The site on this target is a patchwork of opposite charges with a few greasy and aromatic surfaces between them. Acidic side chains sit close to arginines, so a binder has to place positive and negative groups in the right order while still covering the nonpolar patches. The target is a 3'-5' exonuclease from a Verrucomicrobiota bacterium, possibly one domain of a longer protein, and the binder is a 67-residue minibinder. Everything said here about structure and binding is computed; none of it has been measured.

Target sequence: MEWTSVPVHMIDFEGCSRSGIVEYGVVTLVDGRIENSVNRLCRSVGPIWTEDTRVHGLTRGDLADRAPFSDEWTLFSGLRATGVLAAHFSGTEKRLLRSVWPYPRTSRDFIGGRGSATDWGPWIDTGRLVIEFRPDLPTAGLEDVVESLGLSSEVDRLADQHCPKGRDHFHCAPYDALAAALVLKALAYDGSGHPLSLQRLAEESTADPEKRDALQQGRLF
Starting binder sequence: MTDEELERLRYGADKALDEADRNINPPRKIFTVNLPGLPEPLKLSYKALVELAEAIAKAHEEWKRSK

In the starting model, helix 1 of the binder does most of the work. Binder Arg8 lies against target Trp49, Arg10 against Ser17, Tyr11 against Cys16 and Leu17 against Arg95. Binder Asp18 and Asp21 form salt bridges with target Arg95, and Asp18 also hydrogen-bonds to Thr92. In the loop after the helix, the backbone of binder Ile24 hydrogen-bonds to target Arg128, while Pro26 and Pro27 rest on Ala207. This binder is the first template.

The interaction between the target and the Tyr11→Trp, Asp14→Tyr, Leu17→Met variant is predicted to suffer badly. All three positions are on helix 1. In the template, Tyr11 touches target Cys16, Leu17 covers Arg95, and Asp14 is only marginally in contact. The mutant has no reliable predicted placement, so its new contacts cannot be read. The bulkier aromatics may not fit, but no single mutation can be blamed. The template stays.

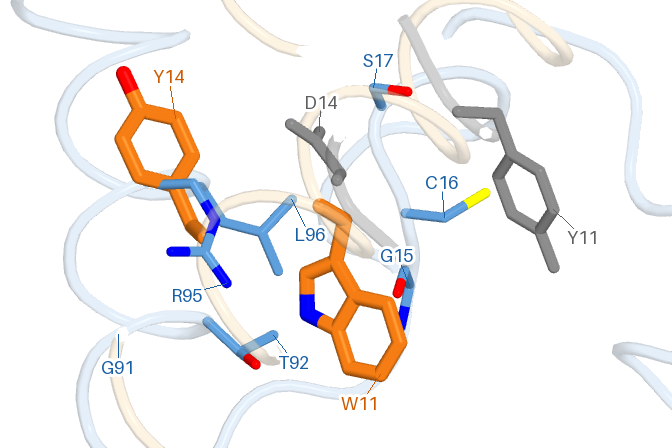
Close-up of Tyr11→Trp and Asp14→Tyr, with the old side chains gray, the new ones orange and target residues including Cys16, Ser17 and Arg95 blue; the variant is laid onto the earlier pose. The close-ups each come from a single predicted structure, whose polar contacts are dashed; some don't hold up in repeat predictions, and the text doesn't count them.

Carrying Arg8→Lys, Tyr11→Phe, Asn23→Tyr and Lys47→Arg, the binder is, in relation to the template, predicted to be severely impaired in binding. Arg8 sits on target Trp49, Tyr11 on Cys16, and the backbone of Asn23 hydrogen-bonds to Arg128; Lys47, on helix 2, has no lasting contact. The mutant again lacks a trustworthy pose. Tyr11→Phe removes only a hydroxyl, yet with three companions its share of the loss is unknown. The template is unchanged.

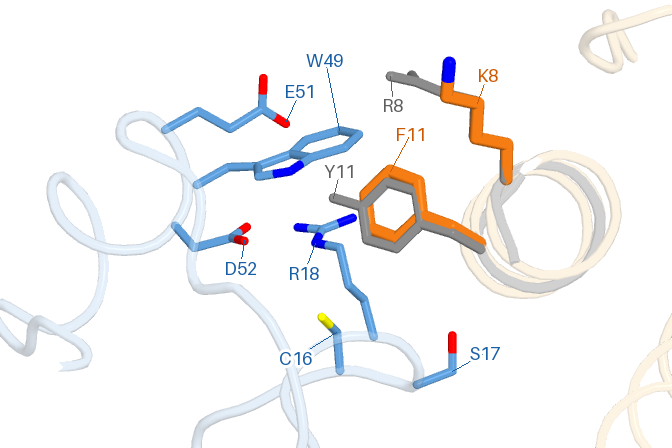
Close-up of Arg8→Lys and Tyr11→Phe, laid onto the earlier pose, with target Cys16, Trp49, Glu51 and Asp52 among the residues drawn.

Predicted affinity class for Leu17→Tyr with Ile24→Leu: severely compromised. Leu17 lies on target Arg95 from helix 1, while loop residue Ile24 touches Ile131 and hydrogen-bonds to Arg128 through its backbone. Neither contact can be followed in the mutant, whose placement is unreliable. Tyrosine is larger and more polar than leucine, which may be poorly tolerated here, though the pair does not separate the two effects. The template holds.

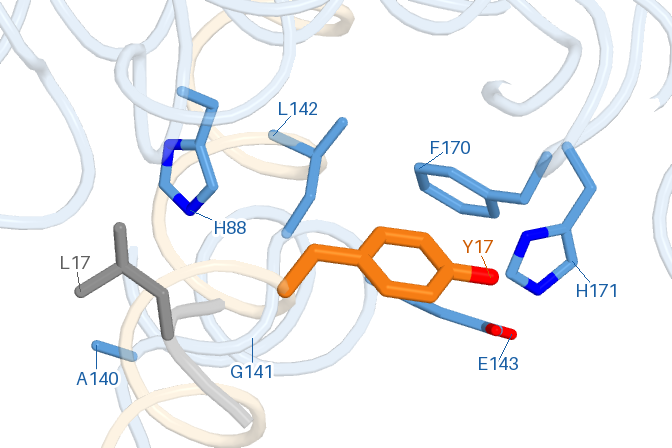
Close-up of Leu17→Tyr, laid onto the earlier pose, with target His88, Leu142, Phe170 and His171 among the residues drawn.

The interaction between the target and the Ile24→Leu, Asn25→Arg, Ser45→Thr variant is predicted to be essentially unaffected. In the loop, Leu24 keeps the backbone hydrogen bond to target Arg128 but trades Ile131 for Ala207, and the new Arg25 covers Ile131. Residue 45 touches nothing before or after. The pose shifts: binder Arg8 gains a salt bridge with Glu51, while Asp21 loses its bridge to Arg95. These gains and losses may offset each other. None of the three mutations is carried forward.

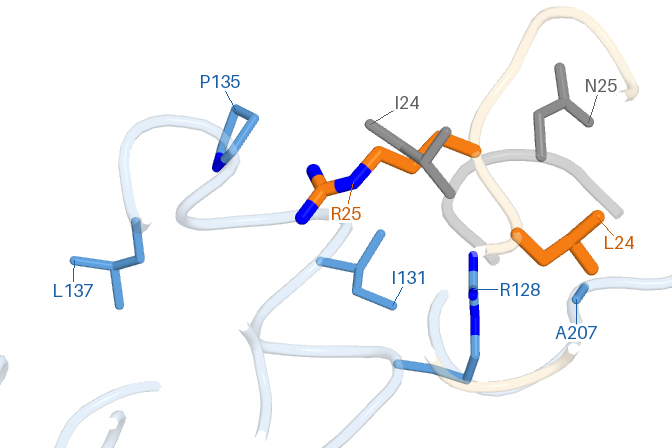
Close-up of Ile24→Leu and Asn25→Arg, with target Arg128, Ile131 and Ala207 among the residues drawn.

Carrying Asp21→Glu and Arg65→Phe, the binder is, in relation to the template, predicted to be improved in binding. On helix 1, Glu21 keeps the salt bridge to target Arg95 but loses the backbone hydrogen bond to Arg128. On helix 2, Arg65 has only a marginal contact with Pro102, and Phe65 has no lasting one. Elsewhere, binder Glu7 now pairs with Arg18 and Arg8 with Glu51. These added charge pairs may account for the gain, but which mutation brings them is unresolved. Both enter the template.

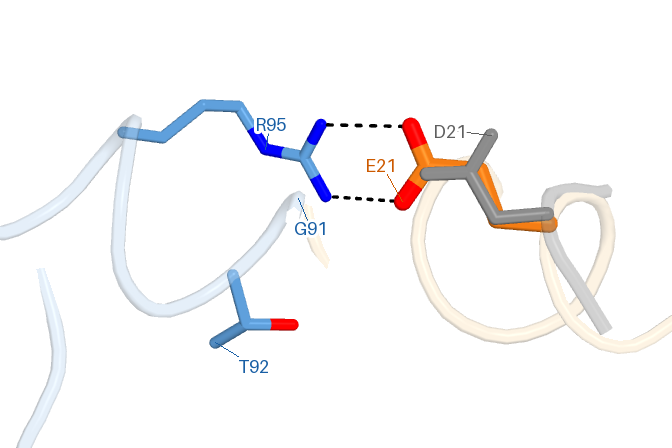
Close-up of Asp21→Glu, with target Gly91, Thr92 and Arg95 drawn.

Predicted affinity class for Tyr11→Ser, Lys15→Gln and Glu21→Lys: severely compromised. In the current template, Tyr11 contacts target Cys16, Trp49 and Glu51 and hydrogen-bonds to Asp52; Lys15 forms a salt bridge with Asp52, and Glu21 one with Arg95. No dependable pose is predicted for the mutant. Lys21 would set a positive charge near Arg95, a likely source of repulsion, although the other two mutations also put existing contacts at risk. The template is retained.

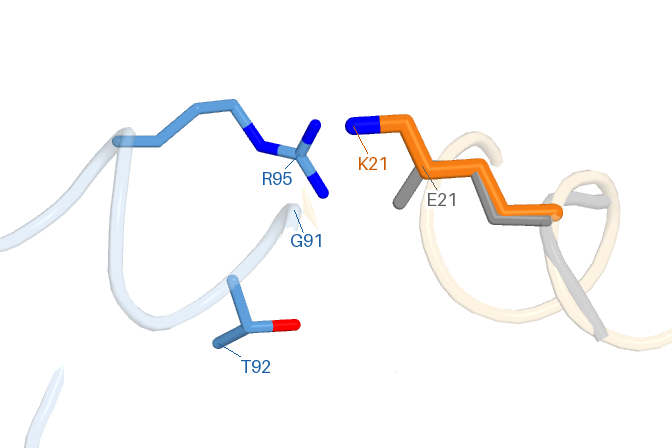
Close-up of Glu21→Lys, laid onto the earlier pose, with target Gly91, Thr92 and Arg95 drawn.

The interaction between the target and the Glu21→Asp, Leu38→Ile, Ser45→Thr variant is predicted to benefit. Position 21 returns to its original aspartate and keeps the salt bridge with target Arg95. Loop positions 38 and 45 have no lasting target contact with either residue. The contacts therefore do not explain the gain. Since position 21 has now changed in both directions within improved mutants, acid length alone is not a safe lesson. All three mutations join the template.

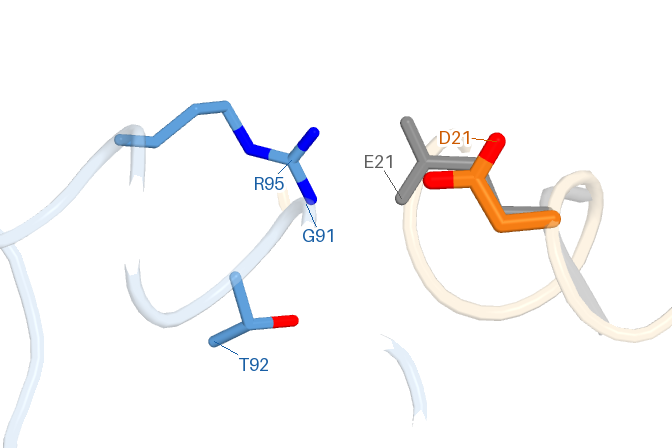
Close-up of Glu21→Asp, with target Gly91, Thr92 and Arg95 drawn.

Carrying Ile24→Leu, Asn25→Arg, Pro26→Asn and Lys29→Gln, the binder is, in relation to the template, predicted to be improved in binding. All four lie in the loop after helix 1. Leu24 keeps its backbone hydrogen bond to target Arg128, and Arg25 newly covers Ile131, perhaps through the nonpolar part of its long side chain. Asn26 gives up Ala207, and position 29 touches nothing either way. The Asp21 salt bridge to Arg95 is also lost, so the gain is not a simple tally of contacts. All four mutations are carried forward.

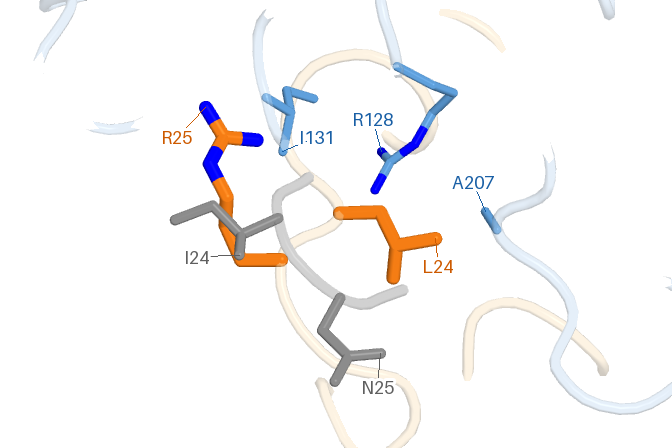
Close-up of Ile24→Leu and Asn25→Arg, with target Arg128, Ile131 and Ala207 drawn.

Predicted affinity class for Glu7→Leu with Lys15→Arg: compromised. Both sit on helix 1. Glu7 pairs with target Arg18 and rests on Trp49; Leu7 keeps only a faint contact with Ser17. Arg15 preserves the positive charge but not the salt bridge to Asp52. Binder Arg8 also loses Trp49 and Glu51. Losing the negative charge at position 7 probably matters, though Lys15→Arg could contribute. The template stands.

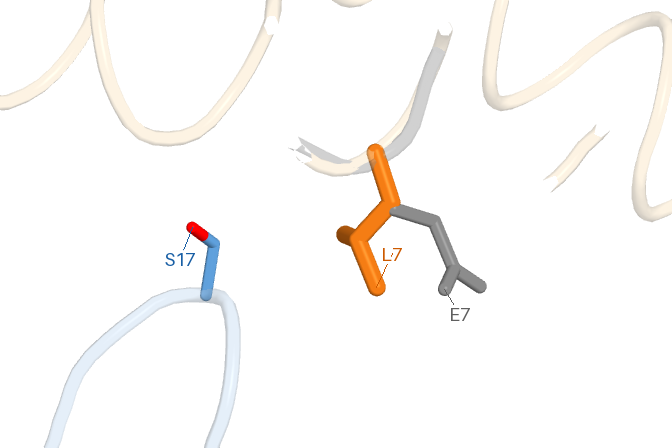
Close-up of Glu7→Leu, with the old binder laid onto the new pose and target Ser17 drawn.

The interaction between the target and the Trp63→Tyr, Phe65→Arg variant is predicted to be about unaffected. Both positions lie near the end of helix 2 and have no lasting target contact before or after. That distance fits the flat result, even though position 65 switches from aromatic to charged. Neither mutation is adopted.

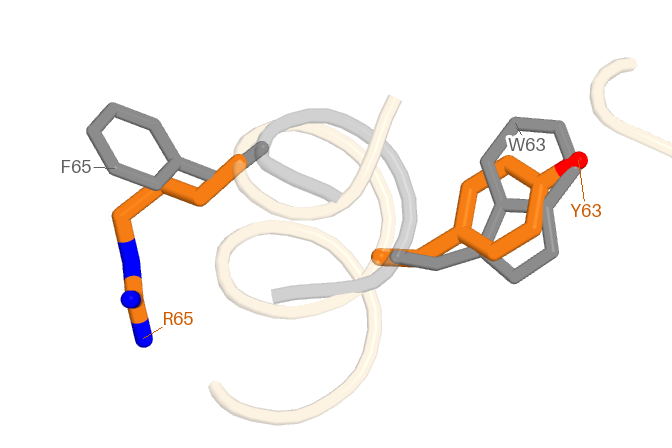
Close-up of Trp63→Tyr and Phe65→Arg, with no target residue close enough to be drawn.

Carrying Asp18→Thr, Asp21→Glu, Arg25→Gly and Thr45→Asp, the binder is, in relation to the template, predicted to be roughly unchanged in binding. Thr18 loses the salt bridge to target Arg95 and nearly all contact with Thr92; Gly25 largely gives up Ile131. Glu21 settles on Phe89, and position 45 stays out of contact. As the pose shifts, binder Asp14 forms a salt bridge with Arg95, which may compensate for the one lost at position 18. The template remains as it was.

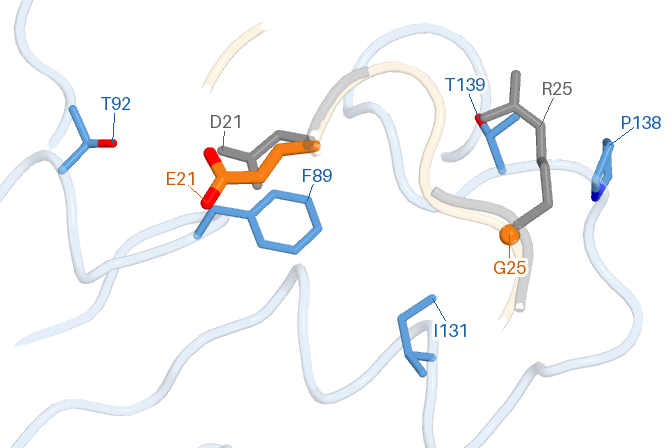
Close-up of Asp21→Glu and Arg25→Gly, with the old binder laid onto the new pose and target Phe89, Thr92 and Ile131 among the residues drawn.

Predicted affinity class for Glu7→Asp, Arg10→Ile and Leu24→His: compromised. Asp7 still touches target Arg18 and Trp49, but without the salt bridge; its shorter side chain may not reach as well. Ile10 loses most of the contact Arg10 makes with Ser17. His24 keeps the backbone hydrogen bond to Arg128, so that bond's loss is not the cause. The individual contributions remain mixed, and the template is kept.

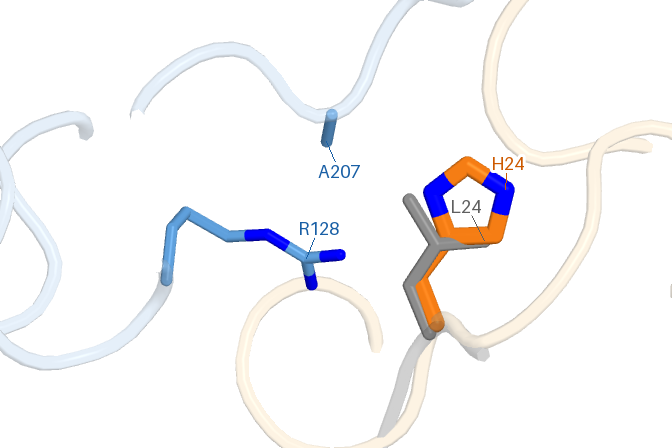
Close-up of Leu24→His, with target Arg128 and Ala207 drawn.

The interaction between the target and the Arg10→Tyr, Lys15→Arg, Asp21→Val, Lys47→Leu variant is predicted to suffer badly. The template has Arg10 on target Ser17, Lys15 paired with Asp52 and helix 2 residue Lys47 paired with Glu210; Asp21 makes only slight contacts. The mutant has no reliable pose. Leu47 cannot form a salt bridge, a plausible part of the loss among four changes. The template does not move.

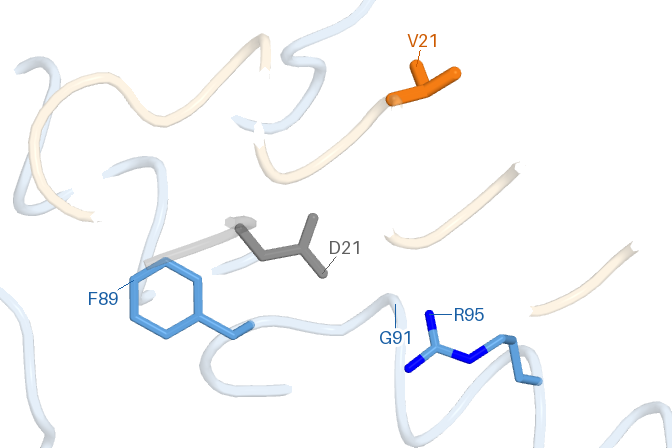
Close-up of Asp21→Val, laid onto the earlier pose, with target Phe89, Gly91 and Arg95 drawn.

Carrying Asp14→Glu and Lys47→Leu, the binder is, in relation to the template, predicted to be severely impaired in binding. Asp14, on helix 1, only grazes target Ser17 and Arg95, while Lys47 forms the salt bridge with Glu210. No firm placement emerges for the mutant. Removing the charge at position 47 is again a reasonable suspect, but Asp14→Glu is not cleared. The template continues.

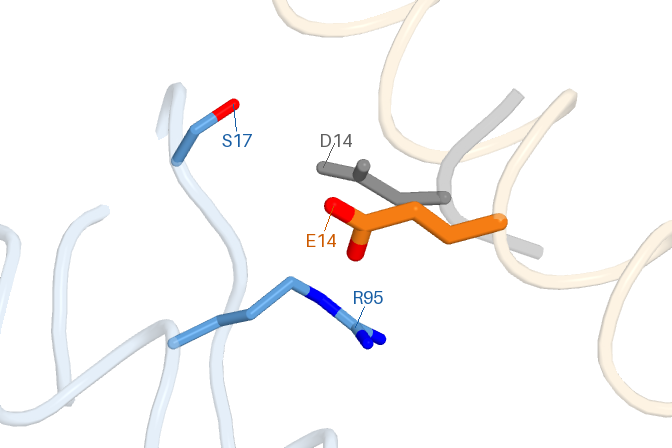
Close-up of Asp14→Glu, laid onto the earlier pose, with target Ser17 and Arg95 drawn.

Predicted affinity class for Asp21→Ser, Arg22→Asp and Arg25→Pro: severely compromised. In the template, Arg22 lies on target Phe89 at the end of helix 1 and Arg25 covers Ile131 from the loop, with Asp21 lightly placed between several residues. The mutant's pose is too uncertain to show what replaces them. Two long side chains give way to shorter ones, which probably cover less nonpolar surface. The three effects cannot be separated, and the template stays.

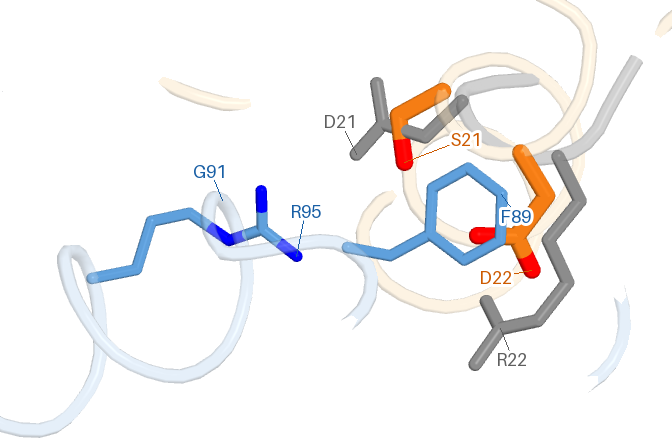
Close-up of Asp21→Ser and Arg22→Asp, laid onto the earlier pose, with target Phe89, Gly91 and Arg95 drawn.

The interaction between the target and the Arg8→Gln, Leu17→Ile, Arg25→Gln variant is predicted to suffer badly. Gln8 loses both target Trp49 and the salt bridge to Glu51, Ile17 keeps only a slight contact with Arg95, and Gln25 leaves Ile131. The pose shifts, and new salt bridges from binder Asp14, Glu54 and Glu61 do not rescue the prediction. Neutral glutamine cannot replace arginine's charge at position 8, a likely but unisolated cost. The template is kept.

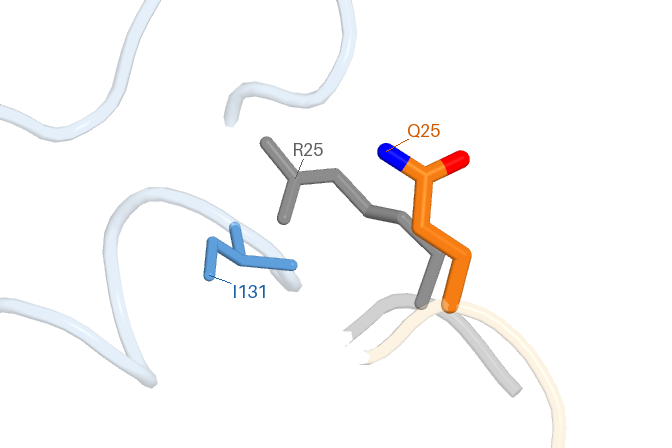
Close-up of Arg25→Gln, with target Ile131 drawn.

Carrying Tyr11→Ile, Leu17→Asp and Asp21→Trp, the binder is, in relation to the template, predicted to be impaired in binding. It adopts a different pose: Ile11 moves to target Phe89 and Arg128, Asp17 pairs with Arg95 and Arg98, and Trp21 meets Arg98 and Pro102. Isoleucine cannot replace tyrosine's hydrogen bond to Asp52, which may add to the loss. Even two salt bridges at position 17 do not make up the difference. The template is unchanged.

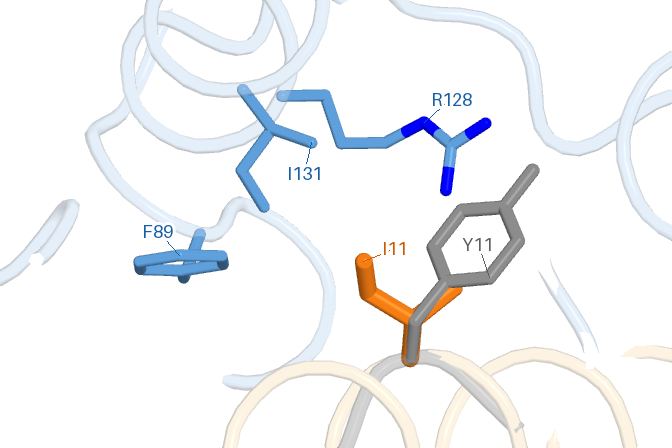
Close-up of Tyr11→Ile, with the old binder laid onto the new pose and target Phe89, Arg128 and Ile131 drawn.

The best design overall is therefore the mutant that introduced Leu24, Arg25, Asn26 and Gln29, which also carries Ile38, Thr45 and Phe65 from earlier rounds. Its binding is predicted to be far better than that of the starting binder, and its modelled interface is confident.

Best binder sequence: MTDEELERLRYGADKALDEADRNLRNPRQIFTVNLPGIPEPLKLTYKALVELAEAIAKAHEEWKFSK

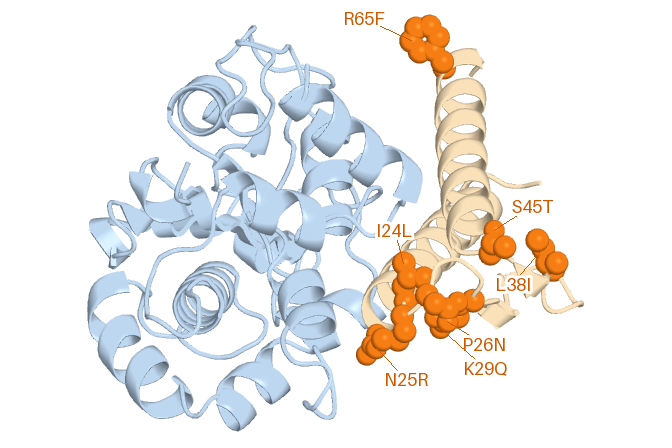
The whole final complex, with the target pale blue, the binder pale orange and the side chains that differ from the start shown as orange spheres.

What this target wants, as far as the predictions go, is a helix 1 whose charges answer its own. They favor glutamate at binder position 7, facing target Arg18 and Trp49; arginine at 8, for Trp49 and Glu51; tyrosine at 11, for the Cys16, Trp49, Glu51 and Asp52 patch; and lysine at 15, for Asp52. Every replacement tried at these four positions belongs to a weakened mutant, though always alongside other changes. The same holds for Arg10 beside Ser17, Leu17 against Arg95, Arg22 on Phe89 and, on helix 2, Lys47 facing Glu210.

Other positions are more forgiving. An acid at position 21 suits the area around Arg95, and both aspartate and glutamate appear in improved mutants; lysine, valine, serine and tryptophan appear only in weakened ones. Asp18 pairs with Arg95, yet a mutant with threonine there holds level when other contacts shift. In the loop, leucine at 24 and arginine at 25 belong to the best design, but the same pair is neutral in an earlier template, and glycine at 25 is tolerated in one combination. Positions 63 and 65 lie away from the interface and offer little leverage.

The predictions advise against removing or reversing the helix 1 charges, swapping Tyr11 or Leu17 even for similar residues, and neutralizing Lys47. Because nearly every mutation here travels with others, single changes at positions 7, 8, 11, 17 and 47 would be the most informative next step.